# Mutating a minibinder against a Rosaceae Fe2OG dioxygenase domain-containing protein

Target sequence: MGVTGRNTQEAKIPVVDFSKIINHTSSTTSSSSCWVEARAQVCQALEEYGCFVATLSDADADADEYNKIFGSLDELFGFPKEIKLQNTYDKPFRGYHSPNDVHEGLGIDDPTNPQAIHNFANLFWPNGNHPNFSESADGYAKVVVRLDETVTRMIFEHYGVDNKWCESHIGATDYVLRLHKYDGAGAAGEEHMALPEHTDMNLTTIIHQNHVNGLEVKIANGEWVPFDVSPNSFIFMTGDGFQVWSNDRIKPCVHRVMMSDKEVRYSVLLSTFHSGTISVPEELIDDQHPLRYKPLNHLQYLASQLGQNYRVCVNNFCGL

Starting binder: MMTFDERQEPFQQEVQELLERIEEDEDNGNKAALAKDYKELSKYQRDFEEFQQEKQRDEAKRR

Co-folded model of the target and the binder:
Amino acid sequence: MGVTGRNTQEAKIPVVDFSKIINHTSSTTSSSSCWVEARAQVCQALEEYGCFVATLSDADADADEYNKIFGSLDELFGFPKEIKLQNTYDKPFRGYHSPNDVHEGLGIDDPTNPQAIHNFANLFWPNGNHPNFSESADGYAKVVVRLDETVTRMIFEHYGVDNKWCESHIGATDYVLRLHKYDGAGAAGEEHMALPEHTDMNLTTIIHQNHVNGLEVKIANGEWVPFDVSPNSFIFMTGDGFQVWSNDRIKPCVHRVMMSDKEVRYSVLLSTFHSGTISVPEELIDDQHPLRYKPLNHLQYLASQLGQNYRVCVNNFCGL
Amino acid sequence: MMTFDERQEPFQQEVQELLERIEEDEDNGNKAALAKDYKELSKYQRDFEEFQQEKQRDEAKRR
């Protein structure tokens, strides 16, 4: 349930400094000691935990830029449900979802395209009356997409997969920005599980939140470790997609959301999916890691969950 | 009207048939058919989510 009796409070999710990396050219940055050290830290954390915390800036002004989007969320989620339900896309598993009465989310497909953000915002603030939201969402999306691409390049480099396959992978990545609201604890301060234990079915998730905590990760010994993050911190998680791609070298992050604070928790997530199929690279098949997966089609995997009383796990879906 | 439990097997079968059609439409490069397939799959996804919410509310009322 919670982390009561946490005798291992010293167990913390690794923090990796991206402040000297995120805004540099890849050719210069790839050779630097900062890049090599960050790459090692990232890949070790993904193999051990399926997650890490990225810090993107040393300056408070940059942190303010990442946090402007939160200023719009009370109003956004305060709109009637019939308006939120208009947040739909032709692709399945996109747009507005409310999995239970204490959690709802909105989605913006293709969020680095300013027109996509404009079209989304117009549902709530017609006639372009959304400059604060649109500007902050645009700036946020660009930063988190760059972080995802940077980490993806580190992953491919670490495992020795040729850069042309890395660029092909990035070119085949669909990006979805998600905005989530989790209701606070009940009137008596009763803790509740707003999102039960799971792994994400995607490639990666990058999470940034307001000041209200609740996200926890399950570590190898079965304990739940909270994320305590600062305004300049982003939580990076790998999902089932990178478990498959890495042939089980990278873990999917097992996590949940537990609400014990009376205040609402907001989070802004980047979720990434492969638009085609994910195959294990030949470089990642050896005597110690024999091929364990058939090619994974993300849409088919997501759809396999429909109508089921249980989670269809990735091993049952595409395991050998 | 049937409950979701009574509709579960037909629902799962319809989703499976749609997924097979999506694969065929992808293989054939039929973008217009694929777009219609995706809209249909989105409807199944929303119907399933609504059922889960109704089930949660009914369980809460029994407490």

Every structure and binding outcome here is a computational prediction, not a measurement.

## p.Glu24Lys and p.Gln53Arg

Does this mutant lose or gain affinity relative to the starting binder?

Prediction: Neither.

Binder position 24 has no lasting target contact with either side chain. Arg53 keeps glutamine's hydrogen bond to the backbone of target Ser98, while bringing a like charge near target Lys81. The starting binder remains the running best.

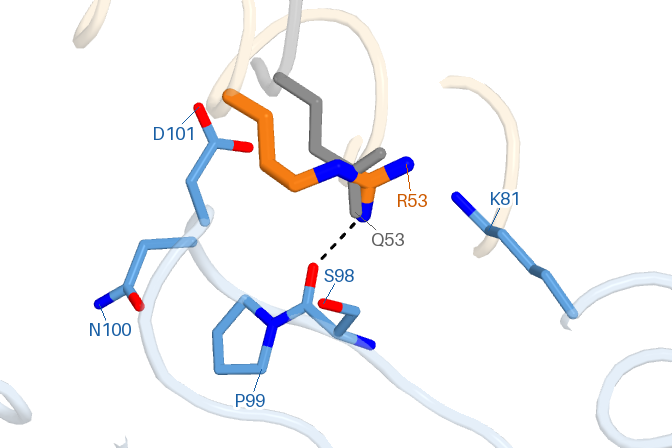
p.Gln53Arg near target Lys81 and Ser98, with the old side chain gray, the new one orange and target residues blue. Dashes in these pictures mark polar contacts in a single prediction; only those that persist from model to model count as bonds in the text.

## p.Tyr38Leu and p.Gln45Glu

Does this mutant bind less or more avidly than the running best?

Prediction: More avidly.

Tyr38 rests against target Lys91, Pro92 and Leu299; the smaller leucine keeps only Pro92. Glu45 gives up glutamine's hydrogen bond to target His97, but bonds to the Phe93 backbone and nestles among Pro92, Phe93, His97 and Leu306. Carboxylates accept backbone hydrogen bonds well, which may help, though either mutation could be responsible. Both are carried forward.

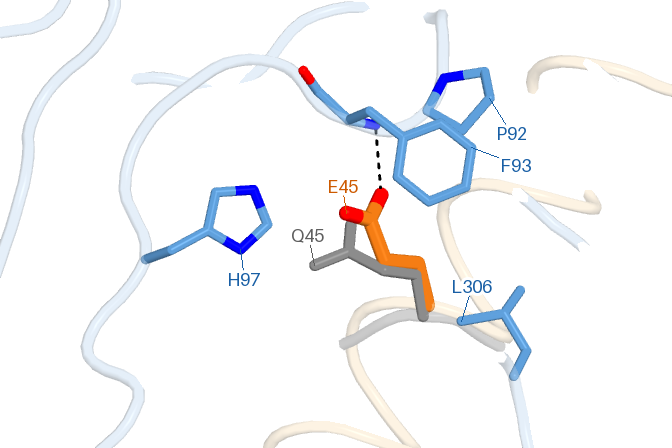
p.Gln45Glu among target Pro92, Phe93, His97 and Leu306.

## p.Glu45Lys and p.Arg46Ala

Do these mutations strengthen binding?

Prediction: No, binding gets far weaker.

The mutant cannot be placed reliably on the target. Arg46 only grazes target Leu85 and Tyr96, so suspicion falls on the charge reversal at 45: lysine's side chain cannot accept a hydrogen bond from the target Phe93 backbone. The running best stands.

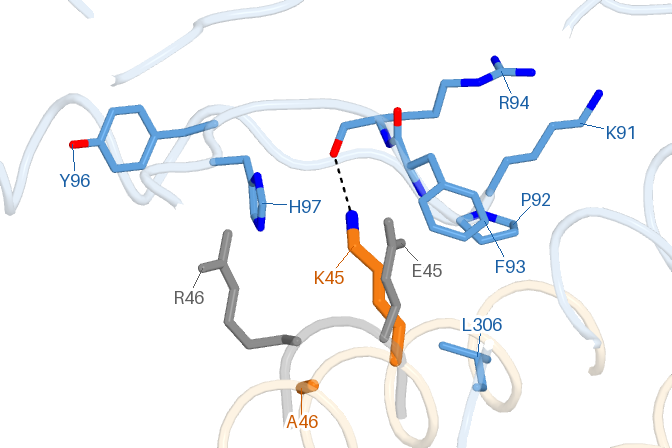
p.Glu45Lys and p.Arg46Ala beside target Pro92, Phe93, Tyr96 and His97.

## p.Gln12Arg and p.Tyr44Phe

Are these mutations likely to hurt the interaction?

Prediction: No, they should help.

Arg12 loses glutamine's hydrogen bonds to target Gly307 and Gln308. Phe44 settles against target Leu306 and Gly307, where tyrosine has no stable contact, while binder Phe11 withdraws from that patch. Removing the hydroxyl plausibly suits this nonpolar surface, although its effect is not isolated. Both mutations join the running best.

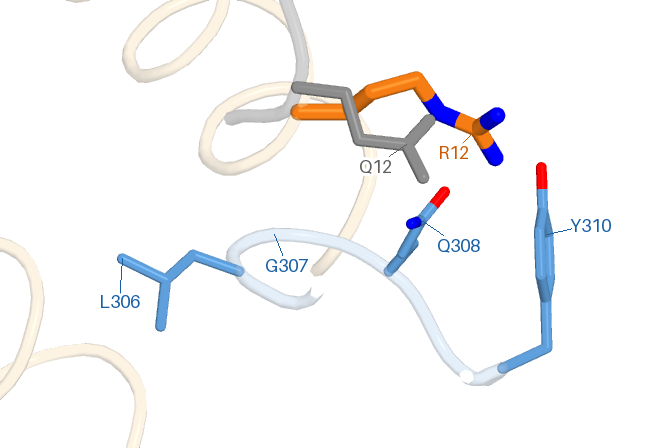
p.Gln12Arg near target Leu306, Gly307 and Gln308.

## p.Val15Thr and p.Lys55His

Is this mutant an improvement over the running best?

Prediction: No, it is a step backward.

Thr15 retains valine's contact with target Leu306 and adds a hydrogen bond to its backbone. His55 loses lysine's faint contact with target Asn309. These contacts do not explain the decline, and neither mutation is kept.

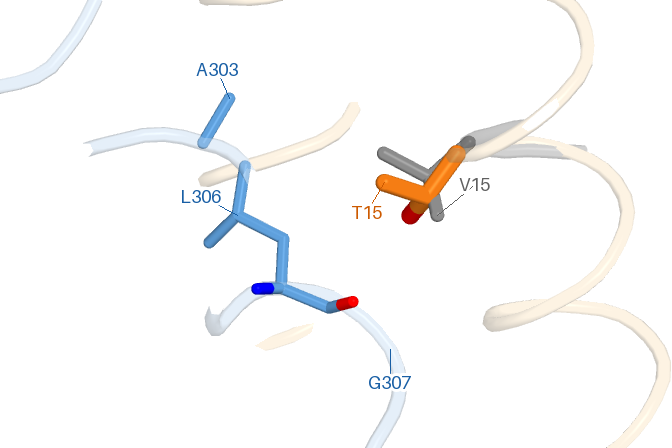
p.Val15Thr beside target Ala303, Leu306 and Gly307.

## p.Phe11Tyr and p.Arg12Thr

Does this mutant lose or gain affinity?

Prediction: It does neither.

Either aromatic ring at binder position 11 merely brushes target Gly307. Thr12 replaces arginine's marginal contact with a hydrogen bond to that glycine's backbone, without evident benefit. The running best is unchanged.

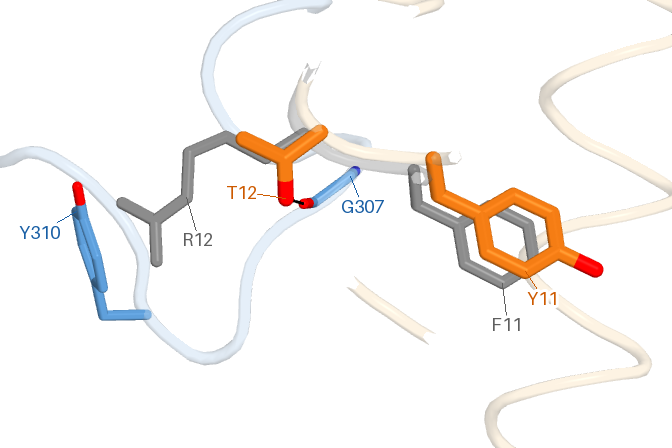
p.Arg12Thr and p.Phe11Tyr near target Gly307 and Tyr310.

## p.Val15Asn and p.Glu23Gln

Does this mutant bind less or more avidly?

Prediction: It binds more avidly.

Asn15 still lies against target Leu306 and adds hydrogen bonds to the backbones of Ala303 and Leu306. Its amide reaches farther than threonine's hydroxyl and may fit this helix end better. Binder position 23 stays peripheral, skimming target Gln300 and now Asn297. Asn15 is therefore the likelier contributor, but both mutations enter the running best together.

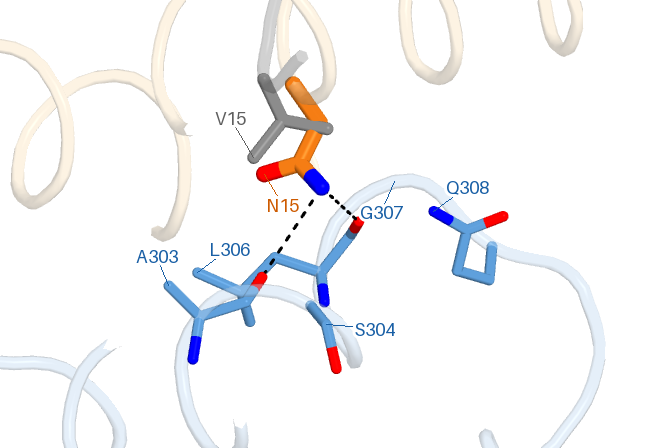
p.Val15Asn beside target Ala303, Ser304, Leu306 and Gly307.

## p.Lys39Thr and p.Glu45Gln

Does this pair strengthen binding?

Prediction: No, binding gets weaker.

The short Thr39 loses most of lysine's contact with target Asp90, along with a positive charge beside that acid. Gln45 keeps the hydrogen bond to the target Phe93 backbone but shifts from Pro92 toward Phe93. Either lost charge could matter, and both mutations are dropped.

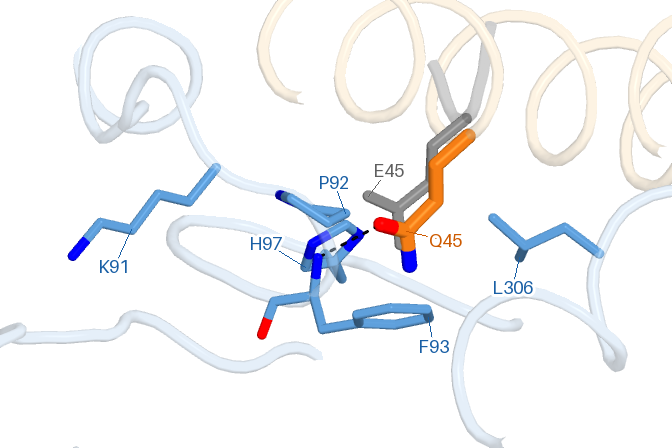
p.Glu45Gln among target Pro92, Phe93, His97 and Leu306.

## p.Leu38Gln and p.Arg46Glu

Is this pair likely to hurt the interaction?

Prediction: Yes, severely.

No dependable binding arrangement emerges. In the running best, Leu38 lies against target Asp90 and Leu299, and Arg46 grazes target Thr88. Glutamine may suit the greasy Leu299 poorly, or Glu46 may add unwelcome charge beside binder Glu45. Neither is kept.

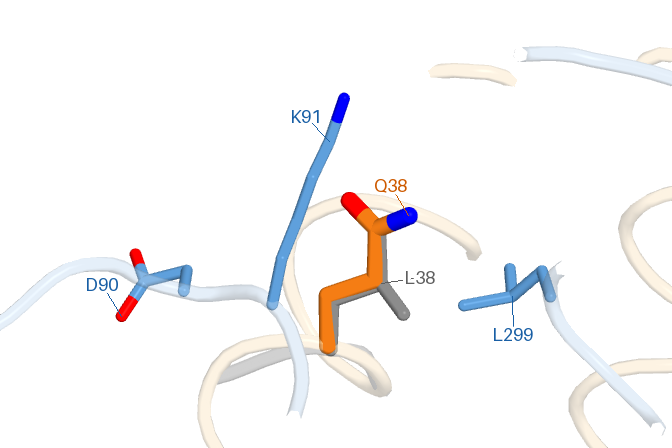
p.Leu38Gln overlaid on the earlier design's pose, near target Asp90, Lys91 and Leu299.

## p.Arg12Gln and p.Glu49Asn

Does this mutant improve on the running best?

Prediction: No, it is on par.

Arg12, which in the running best now hydrogen-bonds to target Asn309, gives way to a glutamine resting against Gln308. Asn49 preserves glutamate's hydrogen bond and close contact with target His97, suggesting that a negative charge is dispensable there. The running best stays.

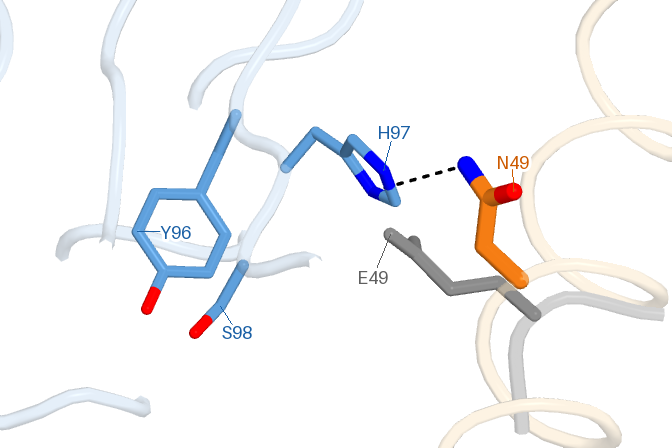
p.Glu49Asn beside target Tyr96, His97 and Ser98.

## p.Arg46Ile and p.Gln52Arg

Is affinity lost or gained with this mutant?

Prediction: Neither lost nor gained.

Ile46 sits more snugly against target Thr88 than arginine does. Binder position 52 exchanges a glancing contact with target Gln308 for one with His97. Neither mutation is adopted, but Arg46 appears replaceable, pointing to its partner mutations in the earlier steep declines.

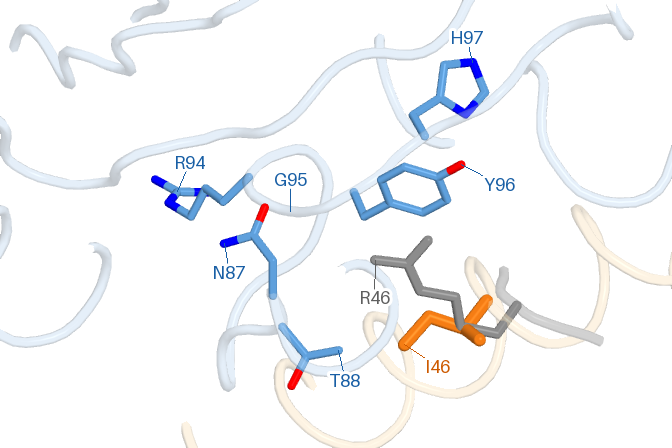
p.Arg46Ile near target Thr88, Arg94 and Tyr96.

## p.Phe11Lys and p.Glu49His

Is binding less or more avid with this pair?

Prediction: About equally avid.

Lys11, like phenylalanine, hardly reaches target Gly307. His49 lies against target His97 and hydrogen-bonds to it, as glutamate and asparagine do, so various polar side chains seem to serve. The running best is retained.

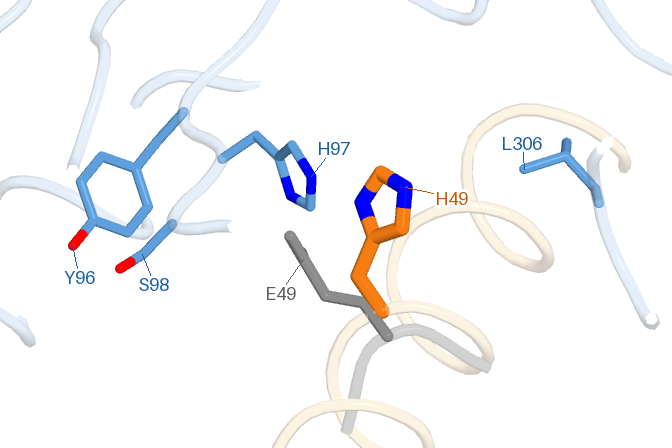
p.Glu49His beside target His97 and Ser98.

## p.Glu45Tyr and p.Arg46Val

Do these mutations strengthen the interaction?

Prediction: No, it becomes much weaker.

The model finds no trustworthy placement for this mutant. Valine resembles the tolerated isoleucine at 46, making Tyr45 the likelier cause. Its bulky ring may not fit where glutamate tucks among target Pro92, His97 and Leu306 to reach the Phe93 backbone. Both mutations are discarded.

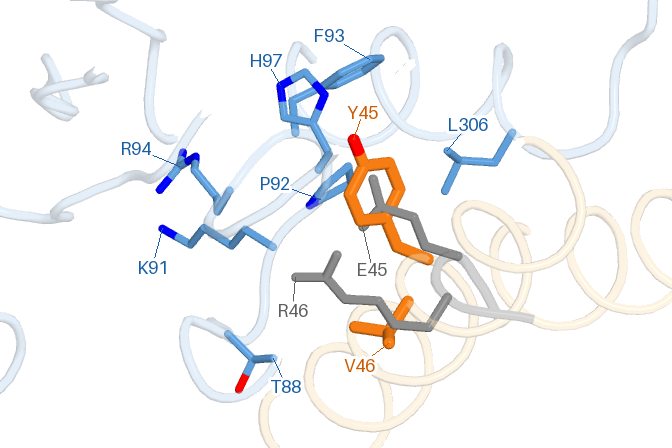
p.Glu45Tyr and p.Arg46Val near target Thr88, Pro92, Phe93, His97 and Leu306.

## p.Lys39Tyr and p.Gln53Phe

Are these mutations likely to harm binding?

Prediction: No, it probably stays the same.

Tyr39 keeps lysine's contact with target Asp90, and their backbones form a hydrogen bond, so side-chain length may matter more than charge here. Phe53 trades the bond to the target Ser98 backbone for contact with Asn100 and Asp101. Neither is carried forward.

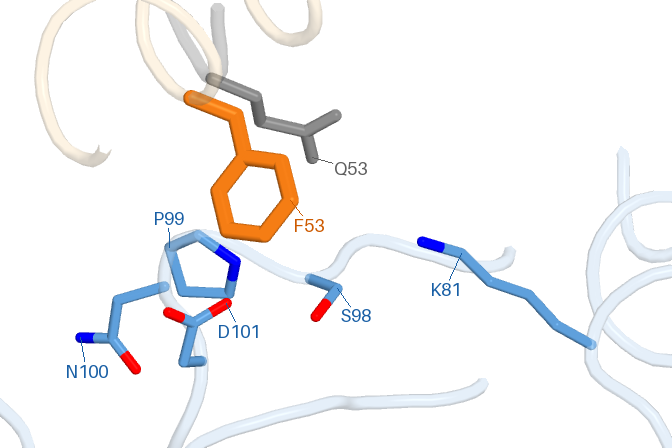
p.Gln53Phe near target Ser98, Asn100 and Asp101.

## What the predictions favor

The overall best design carries p.Gln12Arg, p.Val15Asn, p.Glu23Gln, p.Tyr38Leu, p.Tyr44Phe and p.Gln45Glu. It is predicted to bind far better than the starting binder, with a confidently modelled interface.

Final binder: MMTFDERQEPFRQENQELLERIQEDEDNGNKAALAKDLKELSKFERDFEEFQQEKQRDEAKRR

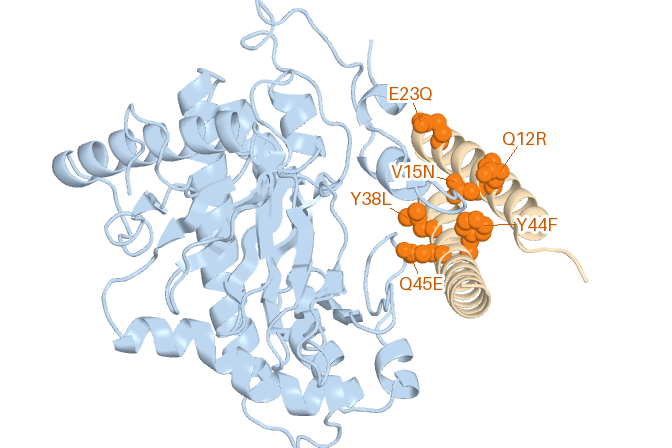
The whole final complex, with the target pale blue, the binder pale orange and side chains that differ from the start as orange spheres.

The predictions favor nonpolar cover over the target's Leu299 to Gly307 stretch, supplied by binder Leu19 in the first helix and Leu38, Leu41, Phe44 and Phe48 in the second. They also favor well-placed polar groups facing the target's backbone: Asn15 for Ala303 and Leu306, and Glu45 for Phe93. Binder position 39 seems to suit a long side chain against target Asp90, and position 49 a hydrogen-bonding partner for His97. Binder positions 11, 12 and 53 appear permissive.

The main things to avoid are lysine or tyrosine at binder position 45 and glutamine at 38 combined with glutamate at 46. Threonine at 15 or 39 and glutamine at 45 accompany smaller predicted losses. Because the mutations come in pairs, each of these single-position preferences remains an inference.